# Designing a minibinder against dUTP diphosphatase

The target was dUTP diphosphatase, the enzyme that hydrolyses dUTP to dUMP. The site was a patch of β-strands and loops that mixes hydrophobic, polar and charged side chains.

Target sequence: MATALEALLVYRLGEQGRLPEQLGTSGIYTLFSPIDFVVPPNGAAIIYLQIRIAIPDAYVGQLGSLREQVRDGVFVGAEYLDSSVTSELKVLLFNHSPYFYQGNAGDAVARLKLTRVFYPSVQEATIV

Starting binder, 78 residues: MLTVKPVKQEFERKDKDGKVISRDFVFFYLISIDDGSRFALNAGDPPKNKEEIEANVRRFLDDFPGLDASEFEIESLQ

The predicted pose of the binder on its target:
């Protein structure tokens, strides 16, 4: 099956875990909260997504903010994911507003961007 | 020192036009840290007992190893 070699594998770890939604055919995926949540005024929250994503070798995942949340003062804490991560995916949200931010189960909470990476070793160069 | 306050908070569900269609509750732990930082640990369901609260908080702390919180205080649900 040729298509299985090109898939992003996602494991649901709980009944409310939601699969990411790919933006077209890009390397950008929308992540969804499995539960209702709040982020306190001028505070932070962690949202456990009830999924695990198997990042392929030679790729890195980067979590990013949603424009609609940023308009309300809510930002995603930057996090890099690589193939070594085998734990439940989580999203850290910071709220830079004086109000509680409230989200529903099924709301988008972050974007994941997958990028192919090169990991060269460090070597001192000789000036010629 | 870290303190944990269980909180039950009413929130409004809205349709696409912003009209309130129902009122529900969200349950979370408000975690306060000595430096003034505040975090919500969103639980989904109300905890059944103190042991479940402790387990959830320990899971949170595992994700933030820089927090010095081998001990923490759980506030009453009063």

The binder met this patch with three strands, a helix and adjoining loops. Every structure and binding outcome described here was predicted by computation, not measured. Mutations are always in the binder, and each mutant was compared with the working design, the best one up to that point.

## R13->S/L30->K/A43->S

In the starting binder, R13 formed a salt bridge with target D36, while L30 and A43 grazed target P40 and I35, respectively. The modelled interface deteriorated. The mutant had no reliable pose, so its contacts were unknown, but serine could not have supplied arginine's charge.

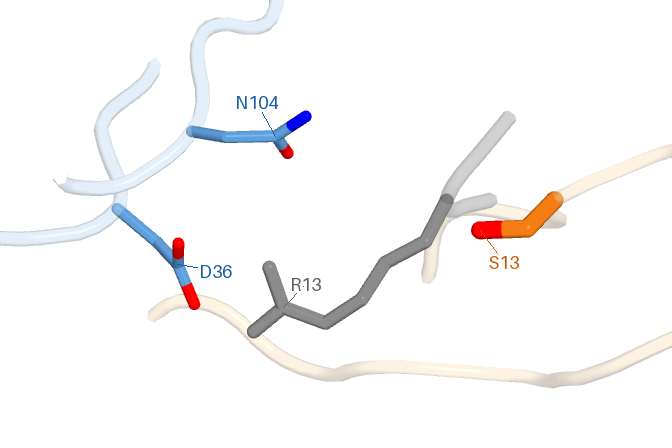
R13->S, laid onto the earlier design's pose, near target D36 and N104, with the old side chain gray, the new one orange and target residues blue. Throughout, dashed lines are the polar contacts of just the one model drawn; the text goes by what most predictions agree on, which may be fewer bonds.

## V26->L/R38->G/A40->M/F64->T

Binder V26 lay against target D36, F37 and V38, and F64 against target I46 and L92. Binder R38 and A40 made backbone hydrogen bonds to target A44, with A40 also bonding to I46 and touching P40 and A45. The result was a predicted loss, with no dependable placement. Flexible glycine and bulky methionine may have disturbed the strand pairing.

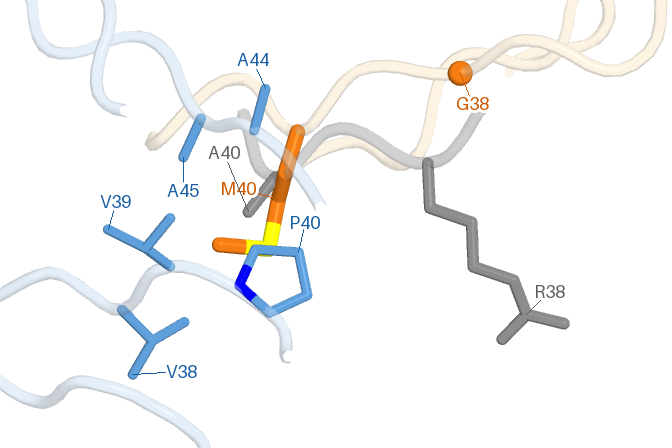
A40->M and R38->G beside target V38, P40, A44 and A45.

## Q9->M/E10->P/S32->V/F39->Y

Binder Q9 rested on target F100, E10 brushed target Q102, and F39 contacted target A44; S32 had no steady partner. The modelled interface improved, and this mutant became the working design.

M9 spread across target V38, F100 and Q102, P10 made a backbone hydrogen bond to Q102, and Y39 stayed on A44. Binder K14 gained a backbone bond to target N104, although V26 lost some packing. Methionine plausibly suited the hydrophobic patch, and proline may have stiffened the strand.

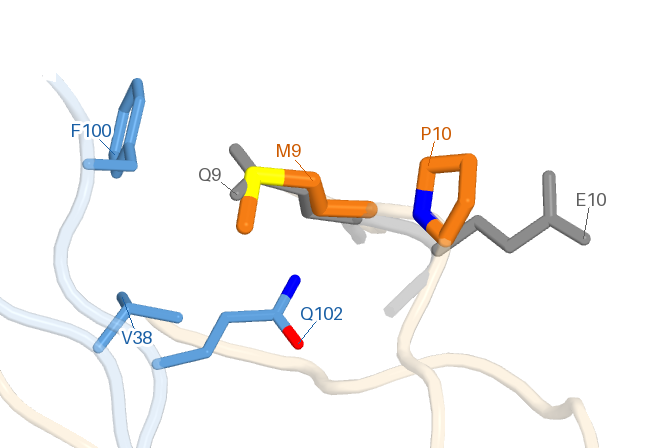
Q9->M and E10->P near target V38, F100 and Q102.

## M9->V/L30->M/R59->L

Binder M9 covered target V38, F100 and Q102, and L30 touched target P40. R59 lay on target Y48 and paired with E88. A predicted loss followed. V9 reached only F100, M30 kept P40, and L59 gave up the salt bridge and most of its contact with Y48. Shorter reach at either 9 or 59 could have been responsible.

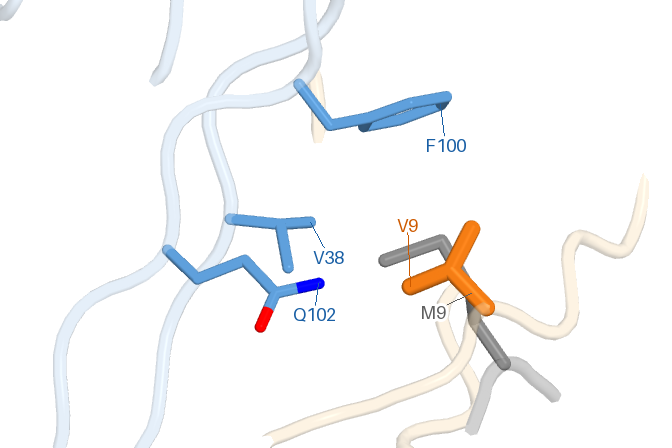
M9->V near target V38, F100 and Q102.

## F11->D/R38->K/A40->L

Binder F11 contacted target D36, Q102, G103 and N104. R38 and A40 held the backbone of target A44, with A40 also against V38 and P40. The modelled interface deteriorated sharply, and no trustworthy pose emerged. Aspartate may have repelled target D36, and leucine may have crowded the paired strands.

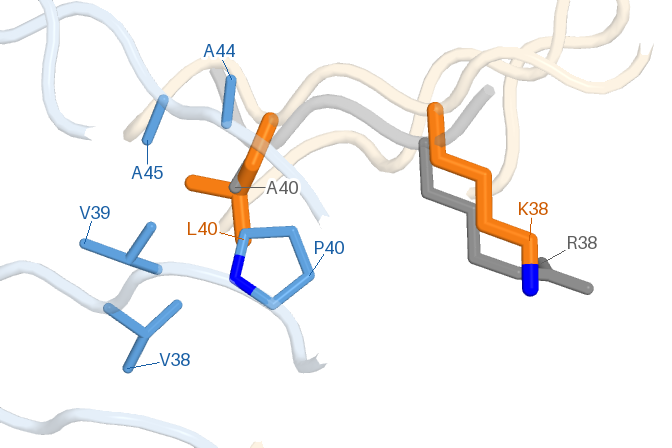
A40->L and R38->K beside target V38, P40, A44 and A45.

## F11->R/E12->K/F60->E

Binder F11 sat between target D36 and the Q102–N104 stretch, which E12 skimmed, while F60 lay on target I46. The modelled interface held about level, and the working design stayed.

R11 formed a salt bridge with target D36, but K12 had no steady contact and E60 left I46. The salt bridge from binder R59 to target E88 also disappeared. The new charge pair may have offset these losses.

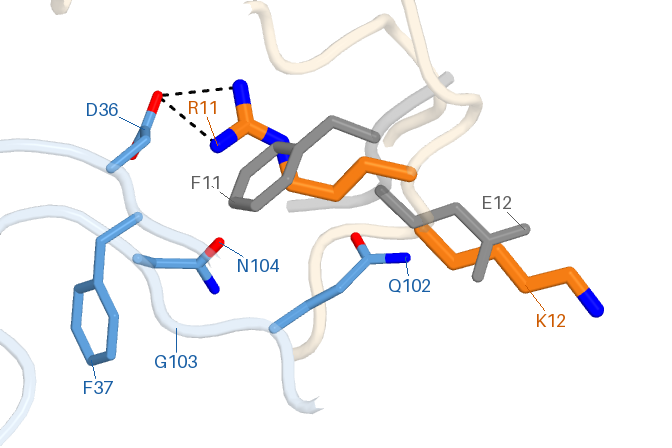
F11->R and E12->K near target D36, Q102 and N104.

## P10->K/E12->Q/A43->F

Binder P10 bonded to target Q102 through its backbone. E12 only brushed target Q102 and N104, and A43 target I35. There was neither a predicted gain nor a loss, and the mutant was set aside. Contacts stayed as they were, suggesting that the backbone bond did not need proline.

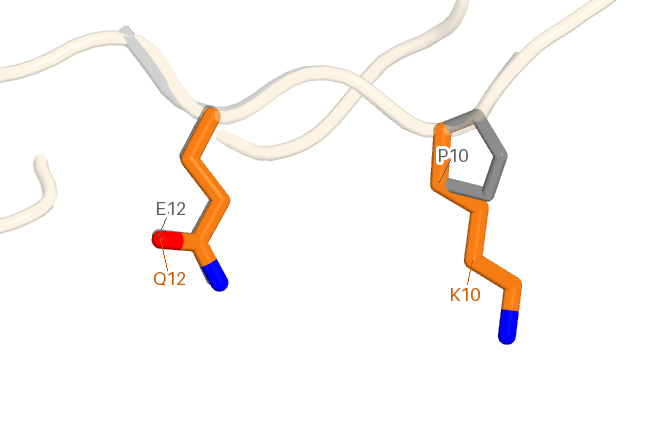
E12->Q and P10->K, with no target residue close enough to be drawn.

## V7->T/A43->T

Binder V7 had no lasting target contact, and A43 grazed target I35. This pair brought a predicted gain and was carried forward. Neither threonine added a contact, although binder R38 now touched target P40. The contacts offered little explanation.

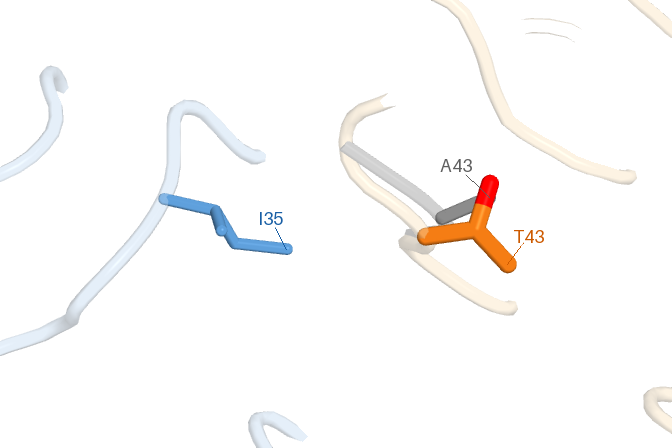
A43->T beside target I35.

## R13->W/F28->Y/N42->D

Binder R13 paired with target D36, and F28 covered target V38 and F100. N42 touched target F37 and hydrogen-bonded to the V38 backbone. The predicted loss was large.

W13 lay against target D36 and N104 without a salt bridge, Y28 lost F100, and binder P10 lost its bond to target Q102. D42 kept asparagine's contacts and added target I47, so the damage more likely arose at 13 or 28.

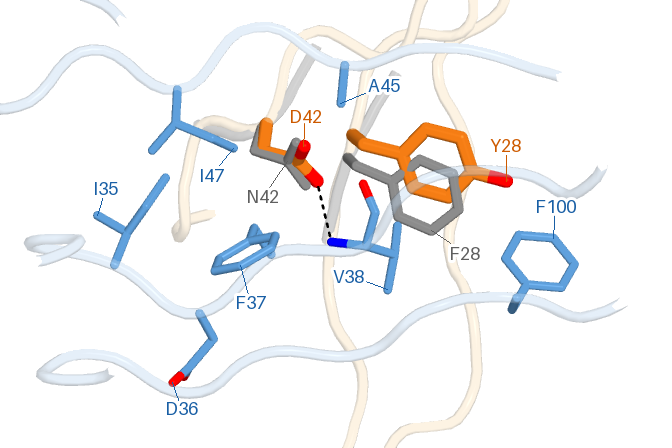
N42->D and F28->Y near target F37, V38, I47 and F100.

## K14->Y/Y39->H/D63->E

Binder K14 was just touching target N104, and Y39 rested on target A44. D63 contacted target I46, hydrogen-bonded to Y48 and formed a salt bridge with K90. The modelled interface deteriorated. Y14 and H39 kept the old contacts, while E63 retained the salt bridge but lost the Y48 bond, perhaps because it was too long.

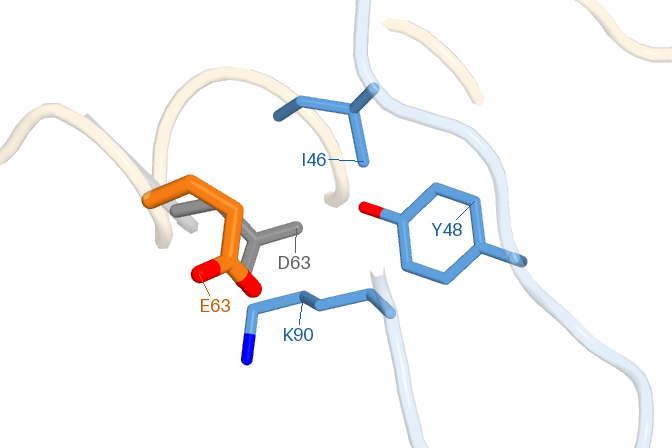
D63->E near target I46, Y48 and K90.

## F11->M/E12->N/F64->M

Binder F11 spanned target D36 and Q102–N104, E12 skimmed the latter stretch, and F64 covered target I46 and L92. The modelled interface improved, making this the working design.

N12 gained a backbone hydrogen bond to target N104. M11 kept only D36 and Q102, M64 kept only I46, and binder D63 lost its salt bridge to target K90. Flexible methionine at 11 may have let the strand settle against N104, though no mutation was tested alone.

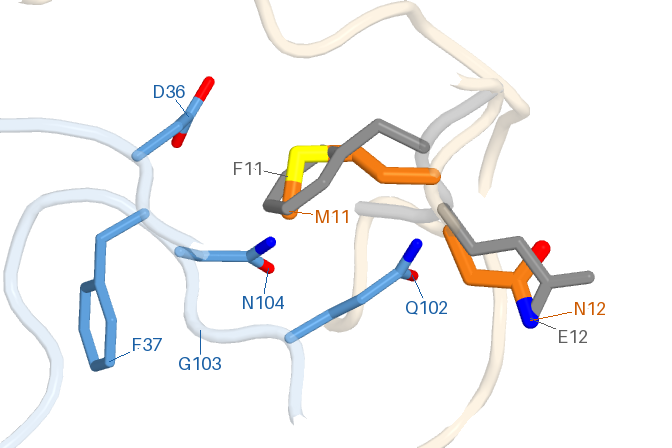
F11->M and E12->N near target D36, Q102 and N104.

## R13->K/I33->D/L61->A

Binder R13 paired with target D36 and touched N104, whereas I33 and L61 made no steady target contact. The mutant gave a predicted gain and was adopted. K13 preserved the salt bridge, and binder F60 added target A45. The benefit might have come from lysine or, indirectly, from the other mutations.

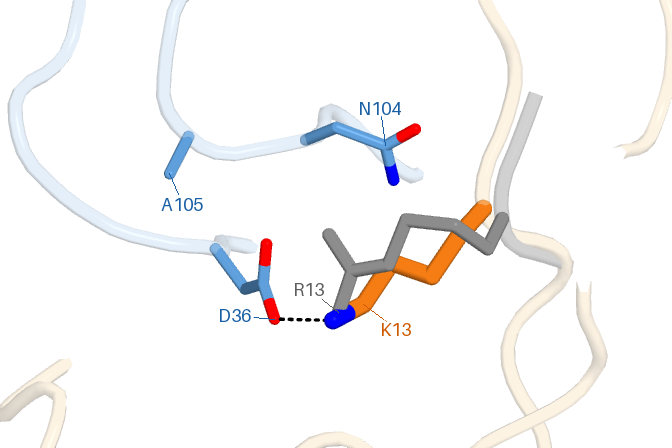
R13->K near target D36 and N104.

## N12->Q/F28->I/D63->N

Binder N12 bonded through its backbone to target N104, and F28 covered target V38 and F100. D63 hydrogen-bonded to target Y48 and lay against Y48 and K90. Here the modelled interface deteriorated greatly.

Q12 and N63 kept the hydrogen bonds, but I28 lost target F100 and binder V26 lost target V38. A weakened hydrophobic cluster was a likely cause, as was removing the negative charge near K90.

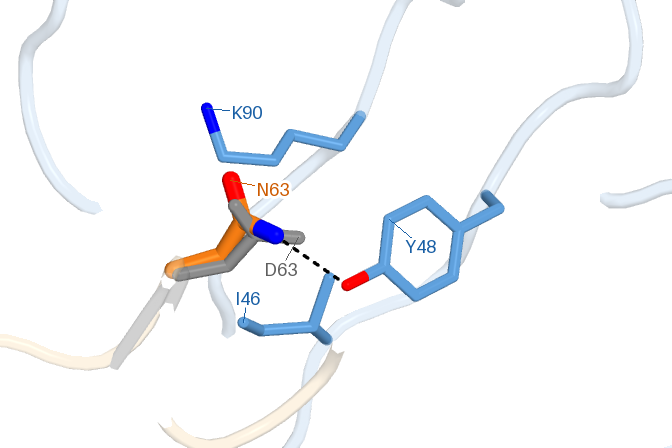
D63->N near target I46, Y48 and K90.

## G44->L/F60->I/D63->W

Binder G44 grazed target I35, F60 covered target A45 and I46, and D63 engaged target Y48 and K90. The outcome was a predicted loss. L44 settled on I35 and W63 on I46, K90 and L92, but the Y48 bond vanished and I60 lost A45. The added hydrophobic contact apparently did not compensate.

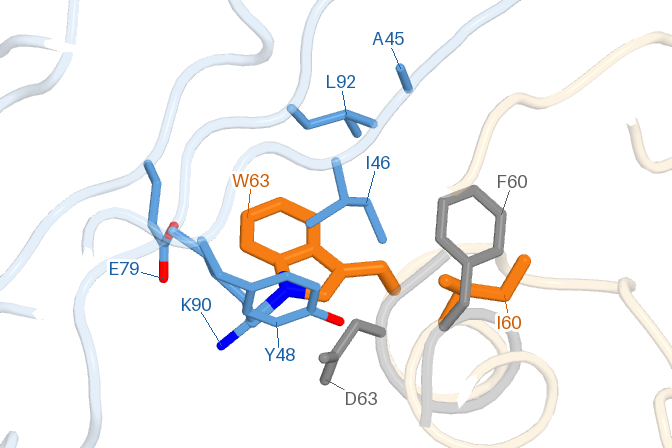
D63->W and F60->I near target A45, I46, Y48, K90 and L92.

## M11->L/A40->W/R59->A

Binder M11 touched target D36 and Q102. A40 fitted against target V38 and P40 while bonding to the A44 backbone, and R59 engaged target Y48 and E88. A large predicted loss resulted.

L11 kept its contacts, but A59 had no steady partner. W40 reached target F100 and lost the backbone bond, while binder F28 left F100 and binder L30 and R38 left target P40. Tryptophan probably wedged the strands apart.

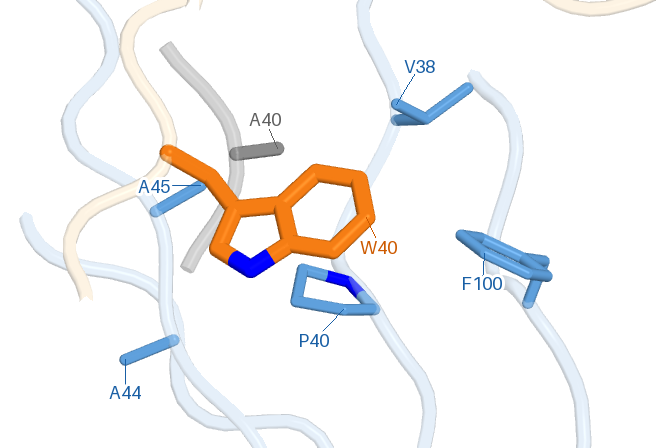
A40->W near target V38, P40, A44 and F100.

## K13->Y/F60->V/D63->G

Binder K13 paired with target D36, F60 covered target A45 and I46, and D63 engaged target Y48 and K90. The modelled interface deteriorated severely. Y13 replaced the salt bridge with a hydrogen bond, while V60 and G63 were left almost out of contact. The smaller residues probably left a gap, and glycine may have destabilized the helix.

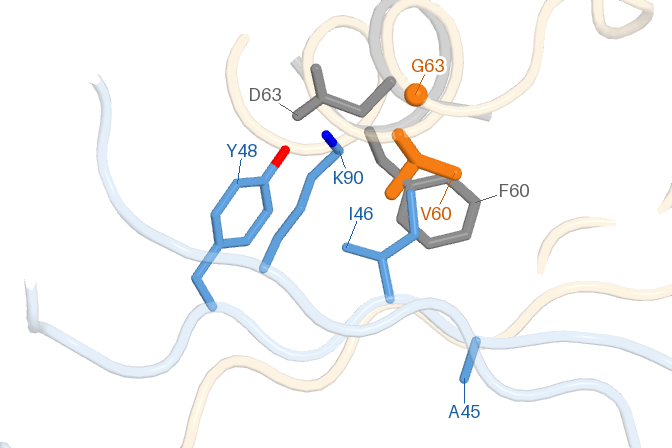
D63->G and F60->V near target A45, I46, Y48 and K90.

## The final design

The best design came from R13->K/I33->D/L61->A and also carried Q9->M/E10->P/S32->V/F39->Y, V7->T/A43->T and F11->M/E12->N/F64->M. Its interface was confidently modelled and represented a large predicted gain over the start.

Final sequence: MLTVKPTKMPMNKKDKDGKVISRDFVFFYLIVDDDGSRYALNTGDPPKNKEEIEANVRRFADDMPGLDASEFEIESLQ

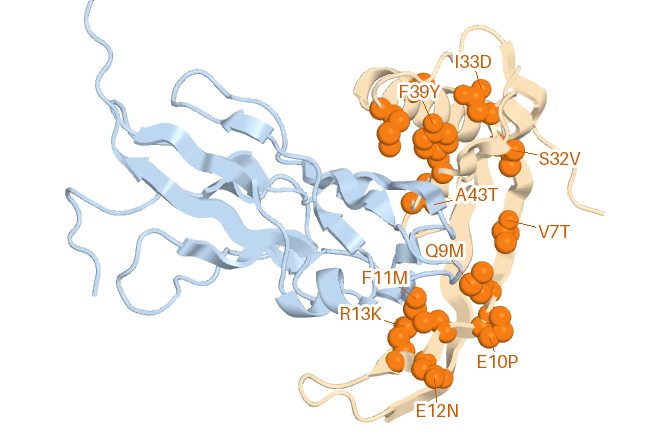
The final complex, with the target pale blue, the binder pale orange and side chains that differ from the start shown as orange spheres.

## What the predictions favor

Because mutations came in groups, these preferences remain inferences. The predictions favored backbone pairing of binder 38 and 40 with target A44, with a small alanine at 40; methionine, leucine and tryptophan there all accompanied losses. Target V38 and F100 were best served by binder M9, V26 and F28, and both tyrosine and isoleucine at 28 lost F100.

On the first strand, the models favored backbone bonds to target Q102 and N104, and lysine or arginine at binder 13 opposite target D36. Binder 11 accepted methionine, phenylalanine or arginine, but an acid there looked risky.

On the helix, the predictions favored aspartate at binder 63 near target Y48 and K90, and every replacement accompanied a loss. They also favored R59 against target Y48, although its salt bridge to E88 appeared dispensable. Binder F60 and M64 gave hydrophobic cover to target I46, though a mutant with glutamate at 60 held level. The main things to avoid were bulk at 40, an uncharged residue at 13, and giving up F28 or D63.